# Reading the interface of a minibinder for an Acinetobacter regulator

The target is a transcriptional regulator from Acinetobacter baumannii, or possibly one domain of it. Its site is almost entirely helical and mixes hydrophobic side chains with charged ones. The binder is an 88-residue minibinder with three helices.

Target sequence: EKFYPTAYKVVVDYRNWLVTQIHGLLLTVKPAALMEDAHMFLFVIDGAMVQLLSKEETDERDKLLDYFLIILS

Starting binder: MSKKLSEKAKKALEYLKEIAESAEGEDFAKRAKKLVEPFLKFLDDDDDDDDDDDDDDEVEEYIEALEWMLARNEFLGSLVDRLDKRAK

Modelled complex:
Amino acid sequence: EKFYPTAYKVVVDYRNWLVTQIHGLLLTVKPAALMEDAHMFLFVIDGAMVQLLSKEETDERDKLLDYFLIILS
Amino acid sequence: MSKKLSEKAKKALEYLKEIAESAEGEDFAKRAKKLVEPFLKFLDDDDDDDDDDDDDDEVEEYIEALEWMLARNEFLGSLVDRLDKRAK
Repeated sequence: EKFYPTAYKVVVDYRNWLVTQIHGLLLTVKPAALMEDAHMFLFVIDGAMVQLLSKEETDERDKLLDYFLIILS
Repeated sequence: MSKKLSEKAKKALEYLKEIAESAEGEDFAKRAKKLVEPFLKFLDDDDDDDDDDDDDDEVEEYIEALEWMLARNEFLGSLVDRLDKRAK
């Protein structure tokens, strides 16, 4: 009902859920992955979102995608 | 490097796809949209005089956080498609 408690809960619950999912993902390719690695991965996702949503198709875009593939390999 | 994708990497990419398409992610997006939609109708609500206190700034910060989370949730699906295409 009240905006602040509800908005806070949605933002925090989503972040916690997503970080946990990403950590599980990273553990499948790097058994020693830490929760901090999942947070860093999300930070890279946010940066990639800004870059890939720009309309310029550059070598920077391809390098970012290659970086993600390296992390997952 | 783009020449082949390991079986571990293929499974990891499929896992990322499941996260992006998950029912939980859709539920979070639905909940966020319900919170944001009323405020989108009042985008320029500080165009008049004397209601400019600090609480408006906190509301805007939460609205921005909710909108960012919606964009990220949608981007995850796009990211999976881009990575899949790049890996070929």

All structures and outcomes here come from computer models, not measurements. Each variant is compared with the baseline, the best design up to that point.

## 1. K8R and V59A

Are K8R and V59A likely to reinforce the interaction with the target?

Prediction: No, they likely leave it about as it is.

In helix 1, binder K8 rests against target V29, whereas arginine only grazes T28 and V29. In helix 3, alanine keeps valine's contact with target Y4 but loses F3. Binder I19 gains target W17, which may offset these losses. The baseline stays.

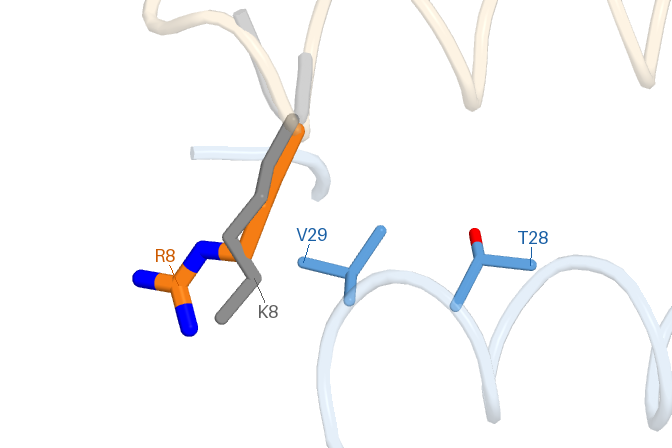
K8R beside target T28 and V29, with the old side chain gray, the new one orange and target residues blue. Dashes in these pictures mark polar contacts in a single prediction; some don't hold up in repeat predictions, and the text doesn't count them.

## 2. F39L, L79E and L83F

Do F39L, L79E and L83F undermine what the baseline does well?

Prediction: Yes, severely.

The variant cannot be placed reliably on the target and is dropped. In the baseline, binder F39 in helix 2 meets target F3, while L79 and L83 in helix 3 cover a patch formed by target L65, F68 and L69. Burying glutamate there is plausibly costly, but no change is isolated.

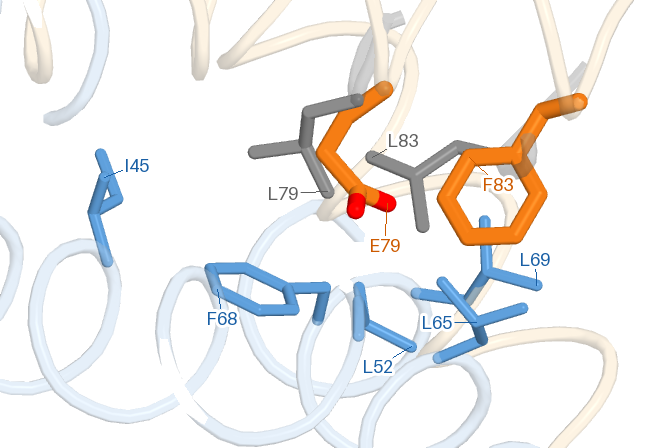
L83F and L79E overlaid on the baseline pose, near target L65, F68 and L69.

## 3. K8F and A12M

Do K8F and A12M leave the binder's affinity intact?

Prediction: No, expected affinity drops sharply.

Binder K8 and A12 normally lie against target V29 and L72, respectively. Bulkier side chains may hold helix 1 away from that surface, though the model is too uncertain to show it. Neither change is kept.

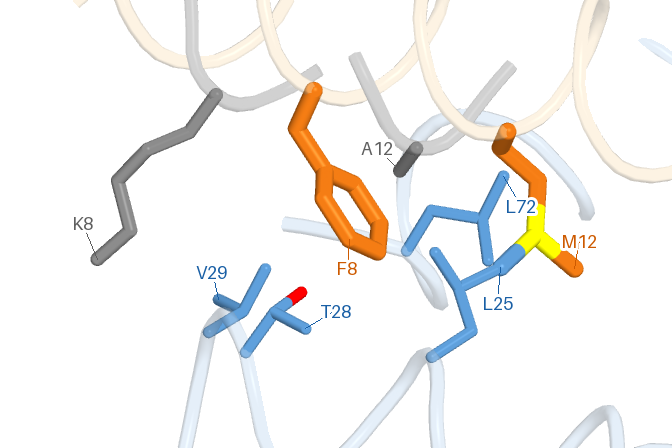
A12M and K8F near target L25, V29 and L72.

## 4. A9G and A12V

Is the variant with A9G and A12V predicted to improve on the baseline?

Prediction: No, it is a step backward.

Binder position 9 trades contact with target S73 for a backbone hydrogen bond to target L72, and V12 reaches target L25 as well as L72. Binder L5 and S6 gain contacts, while A87 loses target L69. These shifts do not explain the decline, though glycine and valine both favor helices less than alanine does. The baseline stays.

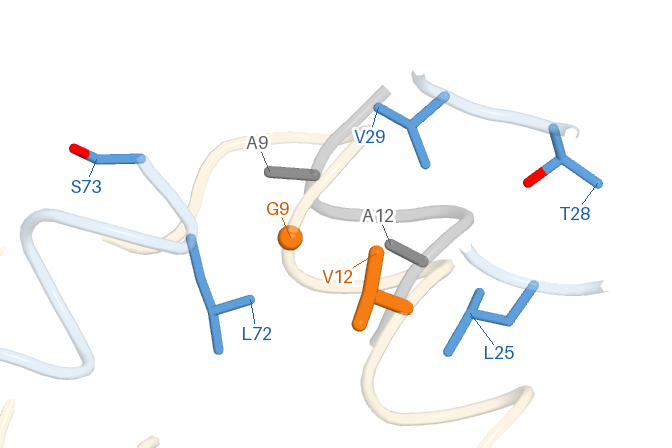
A12V and A9G near target L25, L72 and S73.

## 5. K8L, A12V and M69W

How would binding shift with K8L, A12V and M69W?

Prediction: It would likely weaken greatly.

No dependable complex emerges, and the variant is discarded. Binder M69, in helix 3, fits against target V10 and Y14, where a rigid tryptophan may lack room. The helix 1 changes could also contribute, since A12V appears in variant 4 too.

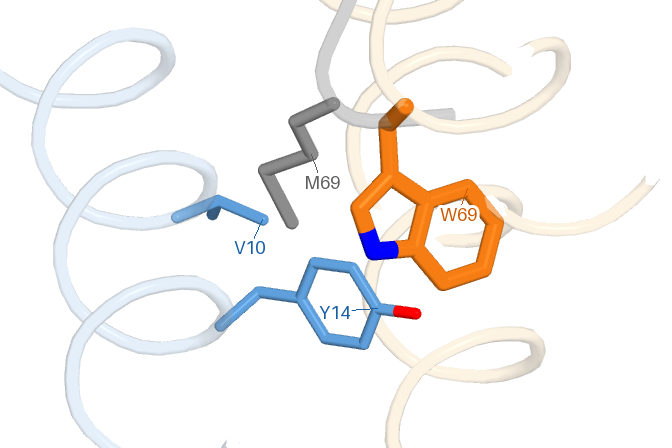
M69W beside target V10 and Y14.

## 6. F28Y and M69F

Are F28Y and M69F likely to reinforce the interaction?

Prediction: No, they likely undermine it badly.

Binder F28, in helix 2, sits against target D13, Y14 and W17, and M69 shares Y14 with it. Tyrosine adds only a hydroxyl, whereas phenylalanine at 69 replaces a flexible chain with a ring. With no trustworthy placement, their effects cannot be separated, and the baseline stays.

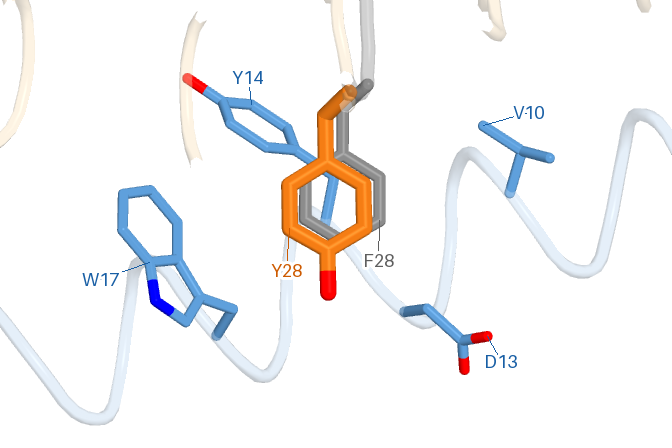
F28Y among target V10, D13, Y14 and W17.

## 7. A12S and F28Y

Do A12S and F28Y undermine the baseline's strengths?

Prediction: No, they build on them.

Binder S12 keeps its contact with target L72 and adds a hydrogen bond to that residue's backbone, a plausible source of the gain. Y28 keeps the phenylalanine's partners, which suggests that M69F is the liability in variant 6. Binder R72 now lies near target R15, a like charge. Both changes enter the baseline.

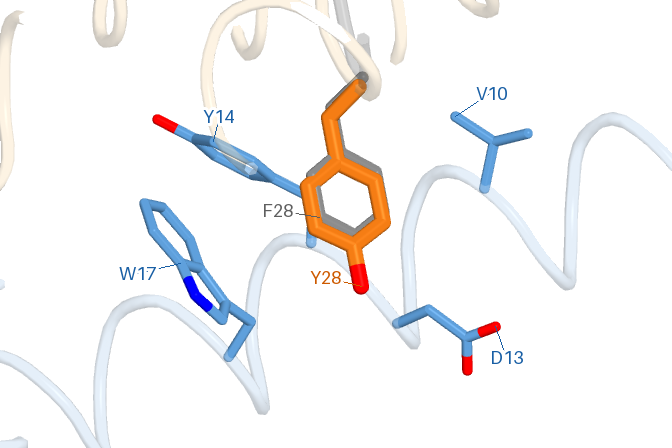
F28Y with target D13, Y14 and W17.

## 8. I19V, E24R and M69F

Do I19V, E24R and M69F leave affinity intact?

Prediction: No, modelled affinity falls steeply.

In the baseline, binder I19 touches target Q21, and E24, early in helix 2, touches target W17. Shortening one and reversing the other's charge may matter, but the new contacts are unresolved. M69F again accompanies a large loss, consistent with crowding. Nothing is kept.

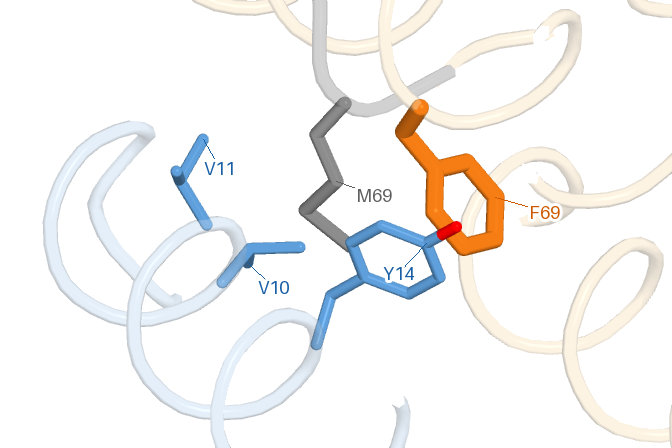
M69F beside target V10, V11 and Y14.

## 9. E24P and N73M

Is the variant with E24P and N73M expected to beat the baseline?

Prediction: No, it is a large step backward.

Binder N73, in helix 3, only brushes target Y14, so methionine removes little direct contact. Proline at 24 replaces a side chain lying against target W17 and restricts the backbone. The model settles on no clear arrangement, and the pair is rejected.

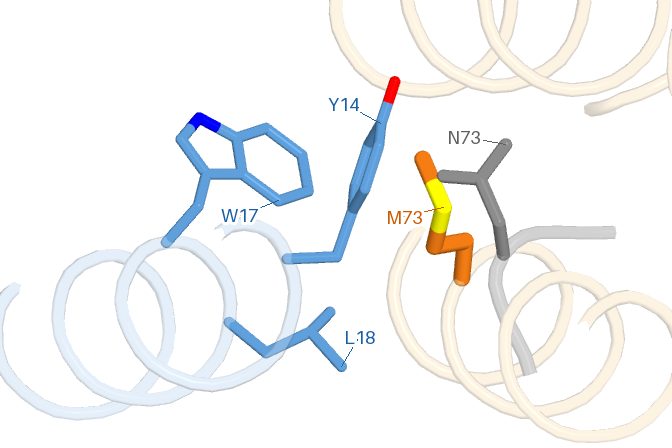
N73M near target Y14, W17 and L18.

## 10. A65E and F75Y

How would binding shift if the binder took on A65E and F75Y?

Prediction: It would probably weaken a great deal.

Both positions are in helix 3. Binder A65 skims target V11, and F75 nestles among target I45, A48, M49 and L52. Either change could push a polar group into greasy surroundings, although no reliable structure confirms this. The baseline stays.

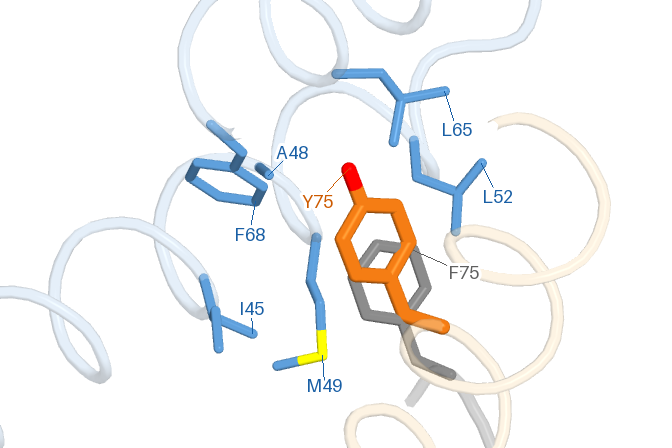
F75Y among target I45, A48, M49 and L52.

## 11. L16I and R86H

Are L16I and R86H likely to reinforce the interaction?

Prediction: No, they likely undermine it severely.

Binder R86, late in helix 3, lies along target D62, L65 and L69 and forms a salt bridge with D66. Shorter, mostly neutral histidine probably cannot do the same. Isoleucine may also alter the fit of binder position 16 against target L25. The variant's placement is uncertain, and it is dropped.

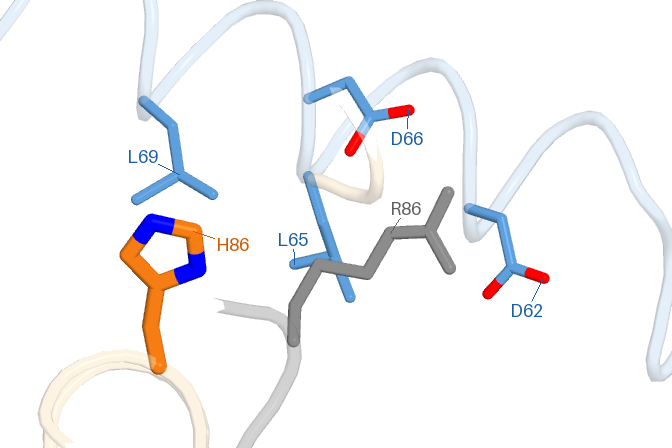
R86H overlaid on the baseline pose, near target D62, L65, D66 and L69.

## 12. K8A and Y28W

Do K8A and Y28W undermine what the baseline does well?

Prediction: Yes, considerably.

In this baseline, binder K8 touches target V29 and S73 and hydrogen-bonds to the V29 backbone. Alanine lacks that reach, and tryptophan at 28 may be too large beside target Y14 and W17. No convincing complex distinguishes these explanations, and neither change is kept.

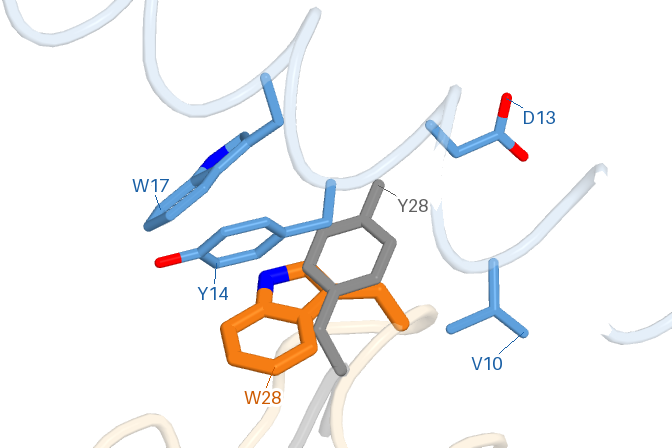
Y28W overlaid on the baseline pose, near target D13, Y14 and W17.

## 13. Y28N, R72L and R82M

Do Y28N, R72L and R82M leave affinity intact?

Prediction: No, computed affinity drops heavily.

Asparagine removes the binder's ring from target Y14 and W17. In helix 3, R72L gives up a salt bridge with target D46, but the two arginine changes also remove positive charges near target R15 and R61. Without a credible structure, the cause remains open. The baseline stays.

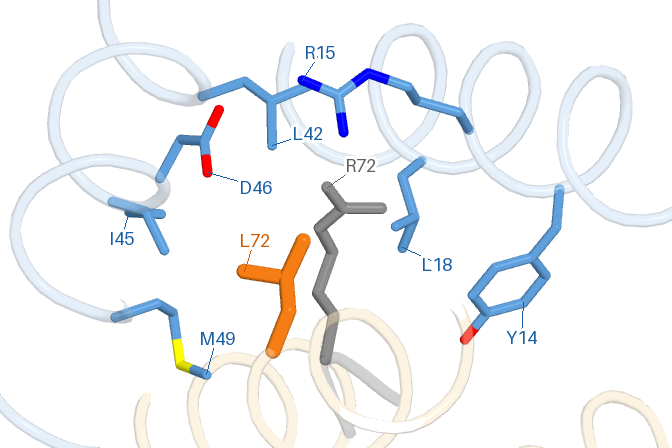
R72L near target R15, L42, D46 and M49.

## 14. Y62A, R82M and A87L

Is the variant with Y62A, R82M and A87L predicted to outdo the baseline?

Prediction: Yes, it is an improvement.

Binder M82 keeps arginine's contacts with target L52 and L65 without the like charge near R61. L87 offers a larger hydrophobic side chain to target L69. A62 loses target F3, Y4 and A7 and retains Y8, yet binder L66, M69 and N73 gain target A7, V11 and Y14, respectively. Helix 3 may be settling closer. All three changes enter the baseline and share the credit.

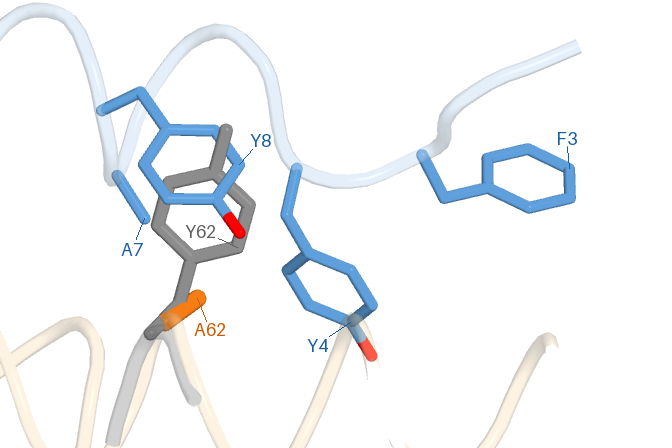
Y62A beside target F3, Y4, A7 and Y8.

## 15. L16F and R72L

How would binding shift with L16F and R72L?

Prediction: It would probably strengthen.

Binder F16 keeps target L25 and reaches F41. Leucine at binder position 72 contacts target Y14, L18, L42 and M49, losing both the D46 salt bridge and the like charge near R15. Hydrophobic packing may be worth more here than the ion pair. Binder A65 loses target V11.

Both changes are carried forward. With R72L and R82M each now part of an improvement, Y28N becomes the main suspect in variant 13.

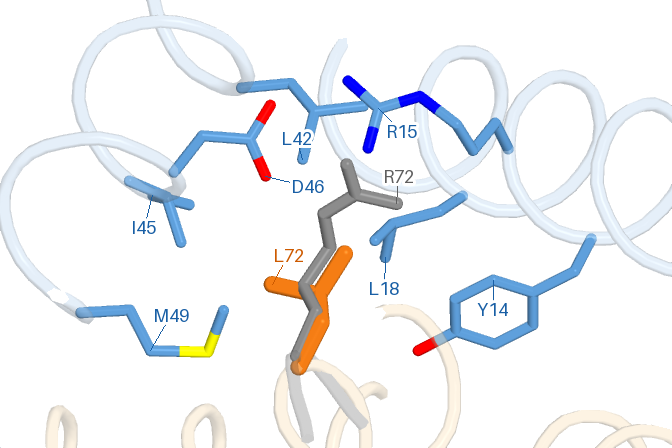
R72L among target Y14, R15, L18, L42, D46 and M49.

## 16. K8R and E24P

Are K8R and E24P likely to reinforce the interaction?

Prediction: No, they likely undermine it greatly.

Binder K8 lies against target V29 and S73, and E24 against target W17, but the variant cannot be positioned with any certainty. K8R is tolerated in variant 1, whereas E24P also features in the large loss of variant 9, so proline is the likelier cause. The baseline stays.

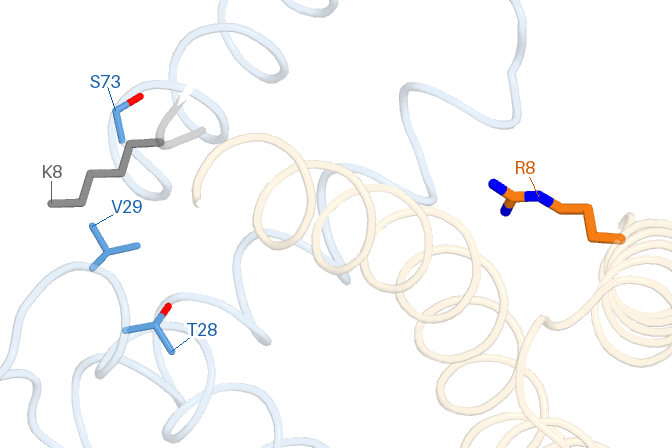
K8R overlaid on the baseline pose, near target T28, V29 and S73.

## 17. G25A and N73M

Do G25A and N73M undermine the baseline's strengths?

Prediction: No, the variant keeps pace.

In helix 2, binder A25 makes fuller contact with target W17 than glycine does. M73 still touches target Y14 but loses asparagine's hydrogen bond. Elsewhere, gains and losses seem to cancel: for example, binder I19 gains target W17, while W68 loses its hydrogen bond to target D46. This tolerance of N73M further implicates E24P in variant 9. The baseline stays.

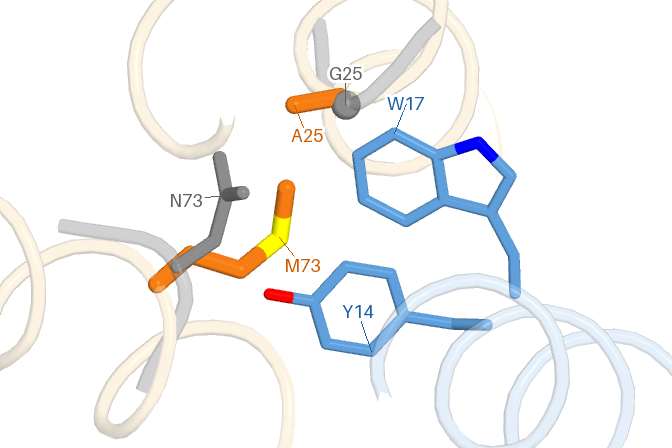
N73M and G25A beside target Y14 and W17.

## What the predictions favor

The best design is variant 15, which carries A12S, L16F, F28Y, Y62A, R72L, R82M and A87L. It is predicted to bind far better than the start, with a confidently modelled interface.

Final binder: MSKKLSEKAKKSLEYFKEIAESAEGEDYAKRAKKLVEPFLKFLDDDDDDDDDDDDDDEVEEAIEALEWMLALNEFLGSLVDMLDKRLK

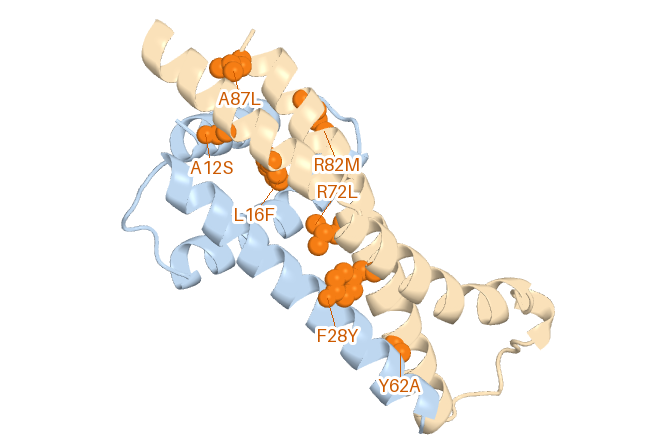
The final complex, with the target pale blue, the binder pale orange and side chains that differ from the start as orange spheres.

The predictions favor a largely hydrophobic face on helix 3. Binder L66 and M69 cover the target's surface around V11, while L72, F75, L76 and L79 span target L18, L42, I45, M49 and F68. Binder M82, L83 and L87 continue across target L52, L65 and L69, and a small alanine suffices at 62.

The other helices contribute rings: binder F16 against target L25 and F41, Y28 or F28 against target Y14 and W17, and F39 against target F3. Favored polar contacts include a small serine at binder position 12 bonding to the target L72 backbone, and binder R86 pairing with target D62 and D66.

Because changes come in groups, the cautions are inferences. The predictions argue against aromatic rings at binder position 69, proline at 24, larger hydrophobic residues at 12, and asparagine or tryptophan at 28. They also favor keeping polar groups out of binder positions 75 and 79, and placing neutral, hydrophobic side chains at 72 and 82, next to the target's own arginines.